The target is the ribonuclease P protein component from Acidaminococcus.

Target sequence: MPRKNTYTQAHRVKAHEDFQKIHDKGQSVVDGYGVFYFLPSPHDHSQLGTAVGKKLGNAVLRNKIKRRMRETFRQHQYRLKKPVSIVWVARRRLAHAPFAMYETVFLRLAKKAGLL

Starting nanobody sequence, numbered sequentially: QVQLQESGGGLVQAGGSLRLSCAASGTSLSGYRAGWYRQAPGKERELVASIFAFGLIYYADSVKGRFTISRDNAKNTVYLQMNSLKPEDTAVYYCAVRKEGVPPGTGIPDYWGQGTQVTVSS

Computed backbone of the complex, before any changes:
């Protein structure tokens, strides 16, 4: 039985097949901090892929942003009303934001996407 | 009417380079995600590279490091730079675009080009 607040290998957006589906059929929502690309999950749980462009910072900063995105997803994925695969793209404002803002952005984008 | 025209295909020796172009008319591509697909004889069409309107870029593992997708919104064109070409890259290459942020069921279709042949000889 999967735990509500877990983030494992199975919770990651997989390489080629997942991205092809997101490209072909995925919806998007955007705000000043980020973008969700999303579609229904083929599993009984939601998945997250993170994307942080090289222009947002060096590798140390980009990995920090990705860890914060994954932790936010881990803590809040139980709020999603159906399993969904999400690629969360960071925009520059998120790179400069405190960790508390990550929850606000995740929930705002999820609401825009009709996922809550 | 949205129309996509691919160009830049042809015959090239292994190790060579080609640049494919996908020029759009009838709409601005700035709000679209774009992808390059390829289909070799007897195989299913596969996504090779994609560039999304908001900065996400993806490459298939088989081309990562050798191919680069880019776009020029002023020329309304998407490019695929293909370096270090291999015989396995031989295929018809198609450009396809889809409007960003469009909910399912809105009736806005994907648009596809007619394809351009790339042949890599050994």
């Amino acid at each position: 039985m999967p735990r509500k607040n877990t983030y494992t290998q199975a919770h990651r957006v997989k390489a080629h097949e997942d991205f092809q589906k997101i490209h072909d059929k995925g919806q998007s929502v955007v705000d000043g901090y980020g973008v969700f690309y999303f579609l229904p999950s083929p599993h009984d749980h939601s998945q997250l892929g993170t994307a942080v462009g090289k222009k947002l910072g060096n590798a140390v900063l980009r990995n920090k942003i990705k860890r914060r995105m994954r932790e936010t997803f881990r803590q809040h994925q139980y709020r999603l009303k159906k399993p969904v695969s999400i690629v969360w793209v960071a925009r520059r404002r998120l790179a400069h934001a405190p960790f508390a803002m990550y929850e606000t952005v995740f929930l705002r984008l999820a609401k825009k996407a009709g996922l809550l | 009417q949205v129309q996509l025209q691919e160009s830049g295909g042809g015959l090239v020796q292994a190790g060579g380079s080609l640049r494919l172009s996908c020029a759009a008319s009838g709409t601005s591509l700035s709000g679209y995600r774009a992808g390059w697909y390829r289909q070799a004889p007897g195989k299913e069409r596969e996504l090779v590279a994609s560039i999304f309107a908001f900065g996400l870029i993806y490459y298939a593992d088989s081309v990562k490091g050798r191919f680069t997708i880019s776009r020029d919104n002023a020329k309304n064109t998407v490019y695929l730079q293909m370096n270090s070409l291999k015989p396995e890259d031989t295929a018809v290459y198609y450009c396809a675009v889809r409007k960003e942020g469009v909910p399912p069921g809105t009736g806005i279709p994907d648009y596809w080009g007619q394809g351009t042949q790339v042949t890599v000889s050994s």

All structures and outcomes here are computed by a structural model, so they are plausible predictions that no measurement has verified.

The first design changes the starting nanobody by F52Y, R98F and E100R. In CDR2, F52 lies against target H23 and Y37. In CDR3, R98 touches target K25 and hydrogen-bonds to the G26 backbone, while E100 bonds to target S28 and touches target Y37. The modelled interaction gets much weaker, and the start remains the running best. No reliable binding position emerges, perhaps because two hydrogen-bonding side chains are replaced at once.

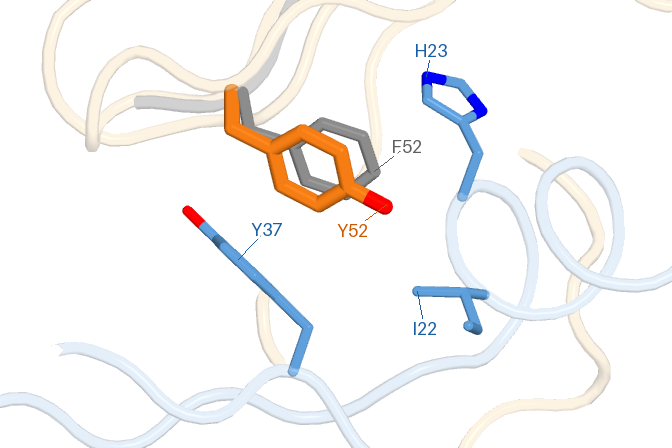
F52Y is overlaid on the earlier pose near target I22, H23 and Y37, with the old side chain gray, the new one orange and the target blue. Only one of the repeated predictions is pictured each time, with dashes for its possible hydrogen bonds; the text counts only contacts that most of the models share.

The next design combines G35I, F52Y and Y58D. Binder G35 only grazes target H23, F52 meets target H23 and Y37, and Y58 rests on target H16 and F19, hydrogen-bonding to the histidine. This design is predicted to bind far worse. Its placement is uncertain, but aspartate would offer F19 little nonpolar surface, and isoleucine might crowd H23.

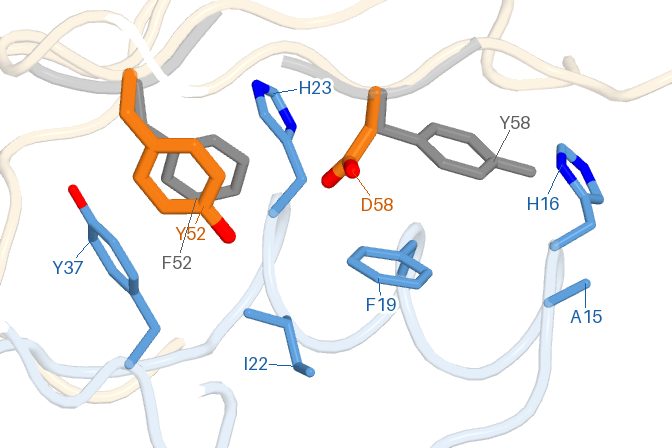
F52Y and Y58D are overlaid on the earlier pose near target H16, F19, H23 and Y37.

R33H and P104K are then made on the start. In CDR1, R33 hydrogen-bonds to the backbone of target I22, H23 and G26, while binder P104 touches target Q27. By the model, binding becomes less likely. The new contacts are unresolved, although histidine is probably too short to replace arginine, whose guanidinium group can reach several backbone carbonyls.

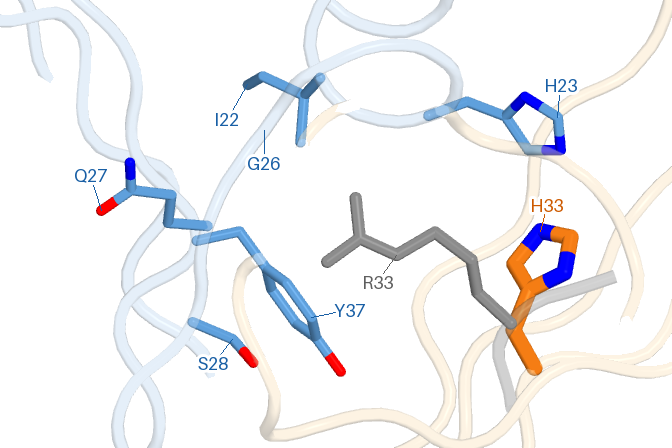
R33H is shown with target I22, H23 and G26.

Another design pairs S50D with V102I. Binder S50 sits against target H23, and V102 has no lasting contact. Predicted binding is much worse, and the model cannot place the nanobody with confidence. The cost of burying a carboxylate beside H23 is one possible cause.

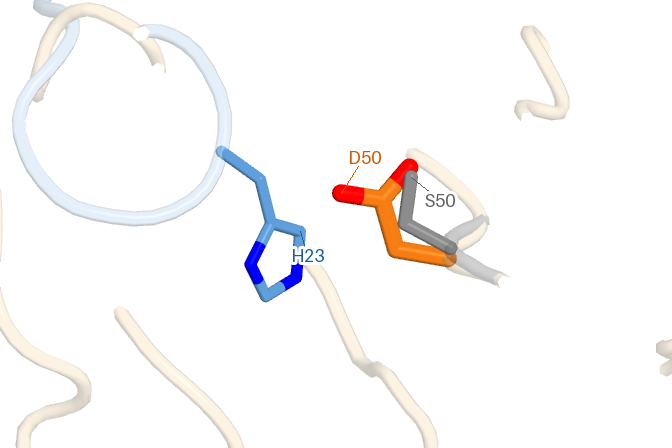
S50D is overlaid on the earlier pose beside target H23.

L56E and R98N replace a leucine that lies on target F19 and Y37 and the arginine that reaches target K25 and G26. The modelled interaction weakens sharply, leaving no dependable contacts to inspect. A charged glutamate probably suits this aromatic patch poorly, and asparagine lacks the reach of arginine.

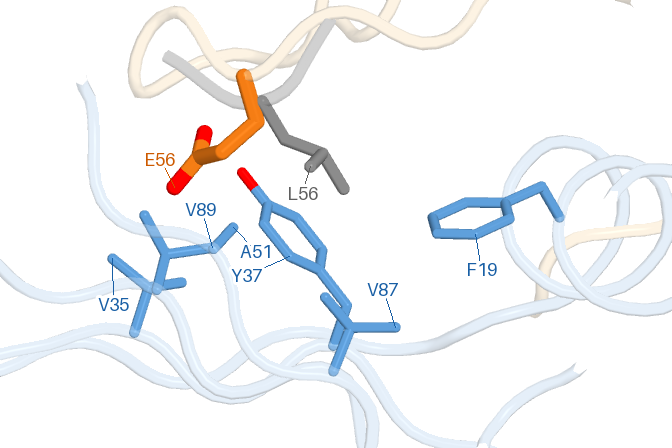
L56E is overlaid on the earlier pose among target F19, Y37, A51 and V89.

F54Q and R98T alter the ring that covers target V30, V35 and Y37 and, again, the arginine beside target K25 and G26. The nanobody is far less likely to bind, by the model, and its position is unsettled. Polar glutamine may be a poor partner for the valines, though losing the arginine could matter as much.

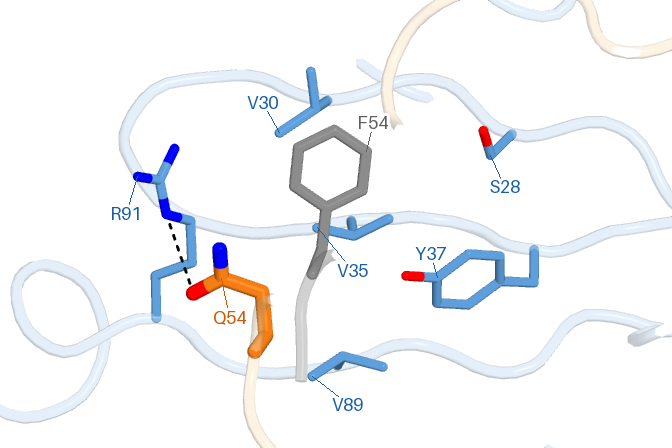
F54Q is shown with target V30, V35 and Y37.

Y58W and E100W introduce two tryptophans. Binder Y58 contacts target H16 and F19, and E100 contacts target S28 and Y37. The design is predicted to bind much worse than the start. No trustworthy arrangement results, possibly because the bulky rings cannot fit or cannot reproduce the original hydrogen bonds.

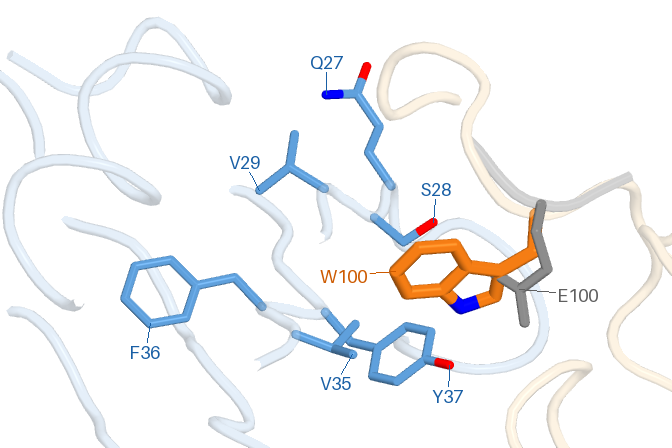
E100W is overlaid on the earlier pose near target Q27, S28 and Y37.

A34Y and S50T both enlarge binder residues near target H23, which A34 brushes and S50 contacts more fully. The modelled interaction gets weaker, so the start is still the running best. The geometry is uncertain, but there may be little room for extra bulk around this histidine.

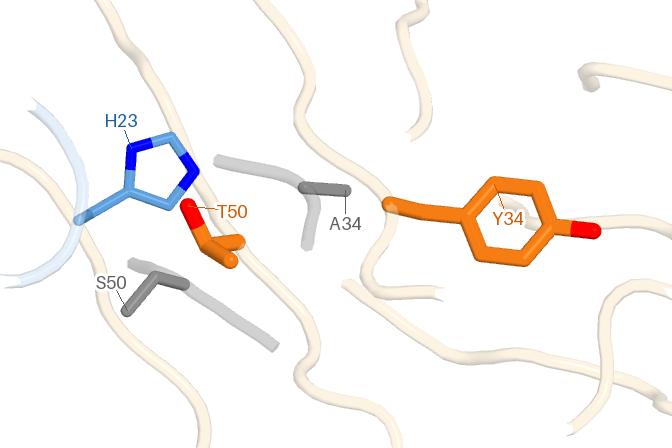
S50T and A34Y are shown with target H23.

The next design carries S50G, F54W and P104L. Binder S50 touches target H23, F54 covers target V30, V35 and Y37, and P104 meets target Q27. It is predicted to bind better and becomes the running best, with all three changes carried forward. W54 stays on the valines, L104 reaches target F38 and A113 as well as Q27, and G50 hardly meets H23. Elsewhere, binder L56 gains target A51 and binder Y58 gains target Q20. Y58 also loses its hydrogen bond to target H16, and the binder's own Y37 lets go of target H23. Broader nonpolar contact may outweigh these losses, but no single change can be credited.

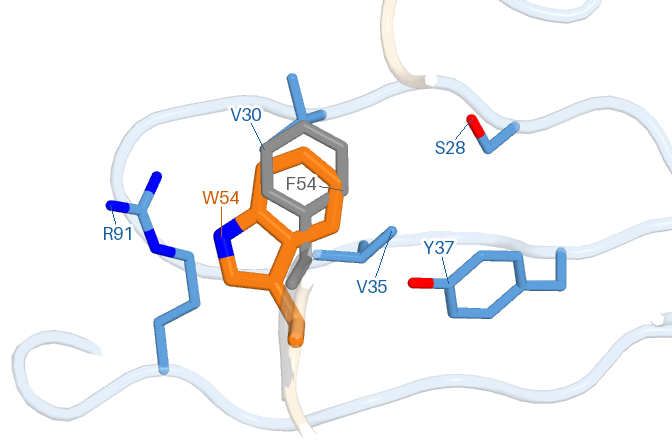
F54W is shown with target V30, V35, Y37 and R91.

On this background, E100D shortens an acid that now hydrogen-bonds to target Y37, and L104P replaces the leucine lying on target Q27, F38 and A113. Predicted binding is essentially unchanged, and the running best stands. D100 keeps the hydrogen bond, P104 retains Q27 and A113, and binder R98 gains a bond to the target G26 backbone. Unless the changes offset each other, the leucine's contact with F38 seems to add little.

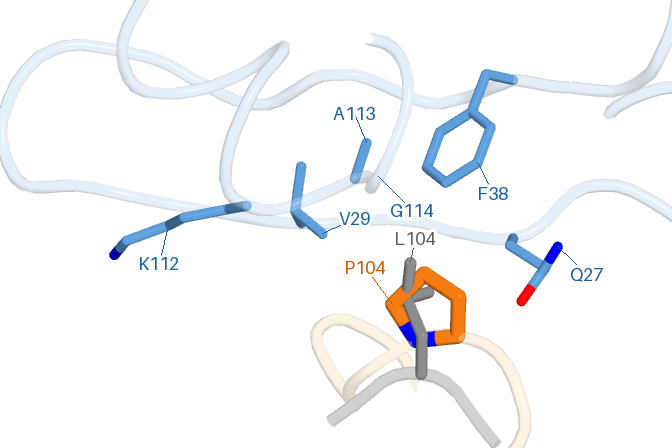
L104P is shown with target Q27, F38 and A113.

R33G and G101E are tried next. Binder R33 bonds to the backbone of target I22, H23 and G26, and the G101 backbone bonds to target S28. By the model, binding is far less likely, and no clear complex forms. Glycine cannot supply the arginine's side-chain bonds, and adding a side chain at 101 may also disturb the loop beside S28.

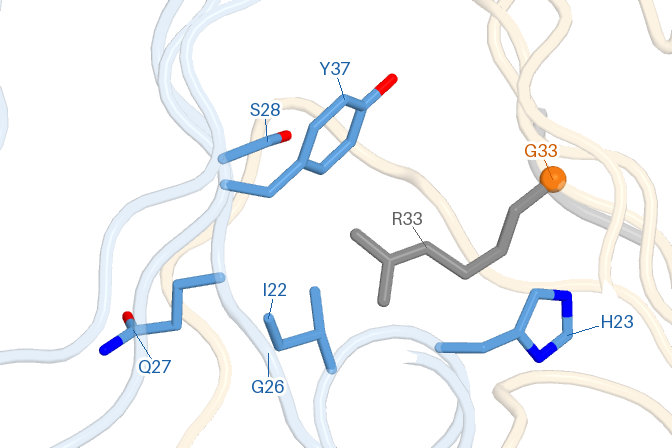
R33G is overlaid on the earlier pose near target I22, H23 and G26.

Another design combines L56I, Y58L and V102E. Binder L56 contacts target Y37, A51 and V89, Y58 contacts target H16, F19 and Q20, and V102 skims target S28. The modelled interaction gets weaker, and the changes are dropped. I56 keeps the leucine's partners and adds F19, L58 exchanges H16 for target H23, and E102 remains marginal, while binder E100 gains a bond to S28. These contacts do not readily explain the decline.

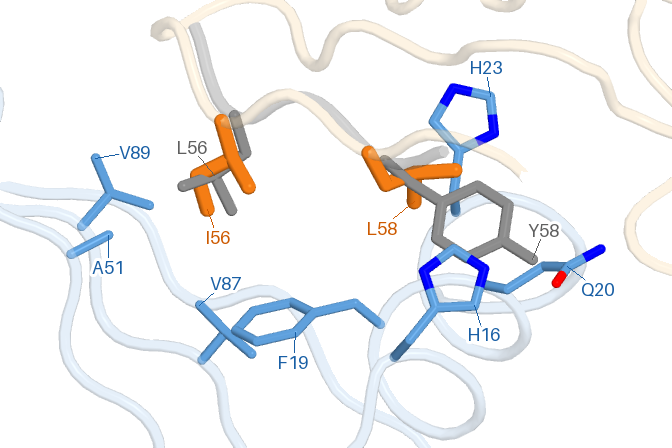
L56I and Y58L are shown with target H16, F19, Q20, H23, A51 and V89.

R33Y and R98I replace two arginines that bond to the target backbone, the first at I22, H23 and G26 and the second at D24. The design is predicted to bind far worse. Its position cannot be established, but neither replacement offers a positive charge or several hydrogen-bond donors, which this stretch of backbone probably favors.

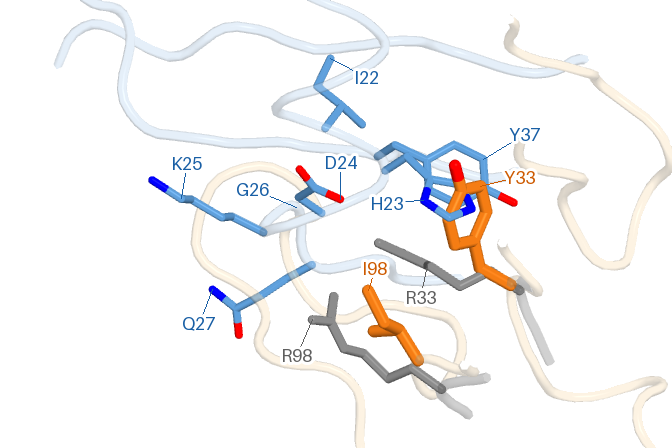
R33Y and R98I are overlaid on the earlier pose near target I22, H23, D24 and G26.

L56W, R98S and G101T act at separate sites. Binder L56 rests on target Y37, A51 and V89, R98 bonds to the target D24 backbone, and G101 bonds to target S28. The result is a much weaker modelled interaction with no well-defined placement. Crowding at 56, lost reach at 98 and a distorted loop at 101 are all possible causes.

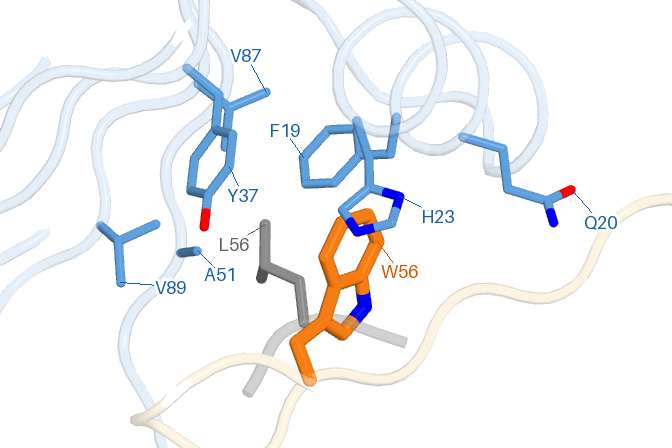
L56W is shown with target F19, Y37, A51 and V89.

F52L is then paired with L104P. Binder F52 lies against target I22, H23 and Y37, and L104 against target Q27, F38 and A113. The nanobody is more likely to bind, by the model, and both changes enter the running best. L52 keeps H23 and Y37, P104 makes no persistent contact, and binder E100 gains a hydrogen bond to target S28. Binder R33, L47 and L56 lose packing against target H23, Q20 and A51, respectively. Since L104P earlier belonged to a neutral design, a better fit of leucine at 52 is plausible, although that change is never tested alone.

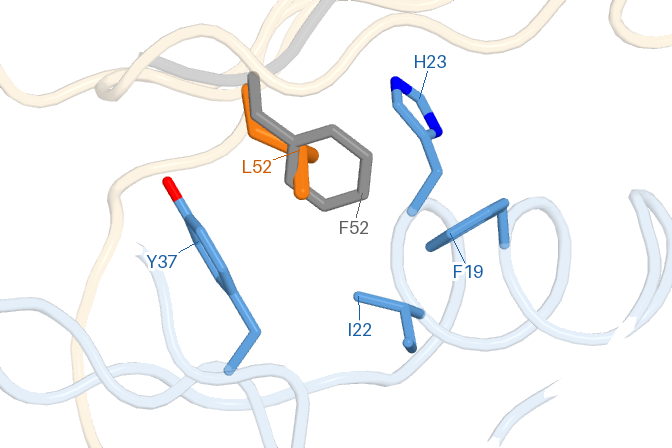
F52L is shown with target F19, I22, H23 and Y37.

G50S and E100D follow. In the running best, G50 scarcely reaches target H23, and E100 hydrogen-bonds to target S28. The modelled interaction gets stronger, making this design the running best. S50 both touches and hydrogen-bonds to H23, while D100 keeps the S28 bond and also nestles against that residue. Binder L47, L56 and Y58 gain contact with target D24, F19 and H23, respectively, and the binder A34 backbone loses a bond to H23. Short polar side chains may allow a closer fit at both sites, though their contributions cannot be separated.

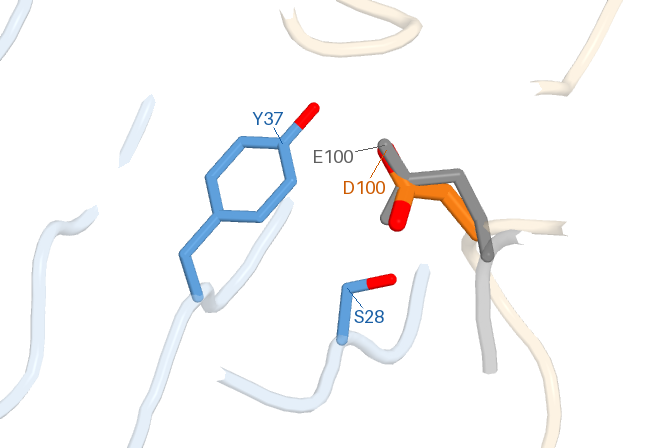
E100D is shown with target S28 and Y37.

W54F and G101V are made on that design. Binder W54 covers target V30 and V35 and makes a backbone hydrogen bond to target Y37, while G101 bonds through its backbone to target S28. Predicted binding is far worse, so neither change is kept. F54 retains the valines and adds target R91 but lacks the Y37 bond, and V101 touches target S28, V29 and V30 without the glycine's hydrogen bonds. Contacts also shift elsewhere: binder L47 leaves target H23 and D24, L56 moves from target F19 to H23, and binder Y58 and D61 gain bonds to target Q20 and H16, respectively. The lost backbone bonds may let the nanobody slip into a less favorable position.

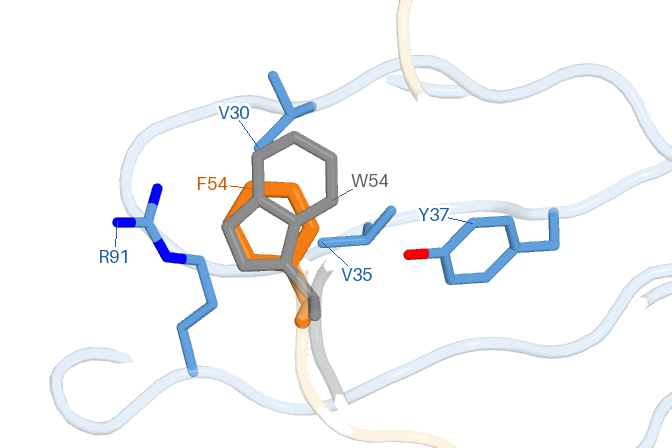
W54F is shown with target V30, V35, Y37 and R91.

The best design overall is the one produced by G50S and E100D. Because positions 50 and 104 have reverted, it differs from the start only by F52L, F54W and E100D, yet it is predicted to bind far better, with a confidently modelled interface.

Its sequence is: QVQLQESGGGLVQAGGSLRLSCAASGTSLSGYRAGWYRQAPGKERELVASILAWGLIYYADSVKGRFTISRDNAKNTVYLQMNSLKPEDTAVYYCAVRKDGVPPGTGIPDYWGQGTQVTVSS

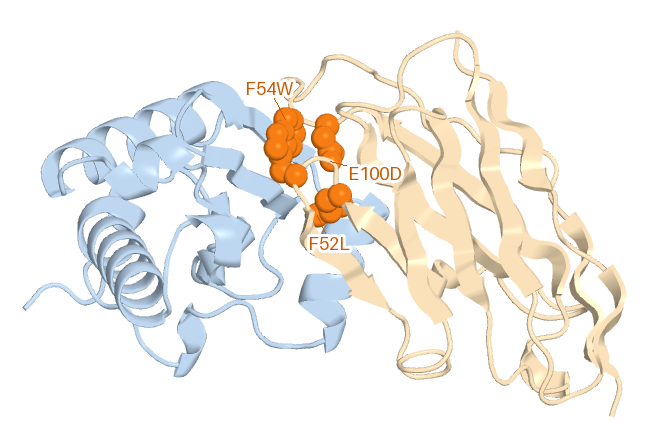
The whole final complex is shown with the target pale blue, the binder pale orange and the side chains that differ from the start as orange spheres.

The predictions favor a binder that surrounds target H23 and satisfies the nearby backbone. Arginines at binder 33 and 98 bond to the target backbone at I22, H23, D24 and G26, and a small serine at 50 bonds to H23. The binder's framework assists, with L47 against H23 and D24 and its own Y37 bonded to D24. Nonpolar and aromatic side chains cover the neighboring surface: leucine at 52 on target H23 and Y37, tryptophan at 54 on target V30 and V35, leucine at 56 on target F19, Y37 and V89, and tyrosine at 58 on target F19, Q20 and H23. In CDR3, the model favors a short acid at 100 and glycine at 101, which join the V102 backbone in bonding to target S28. Proline at 104 suffices against target Q27, F38 and A113.

The predictions disfavor designs that replace either arginine, add a side chain at 101, put bulk at 34, 35 or 100, or place an acid at 50, 56 or 58. Tyrosine at 52 and glutamine at 54 likewise appear only in designs predicted to bind much worse. Every design carries several changes, so these preferences are inferred from combinations and remain tentative for any single position.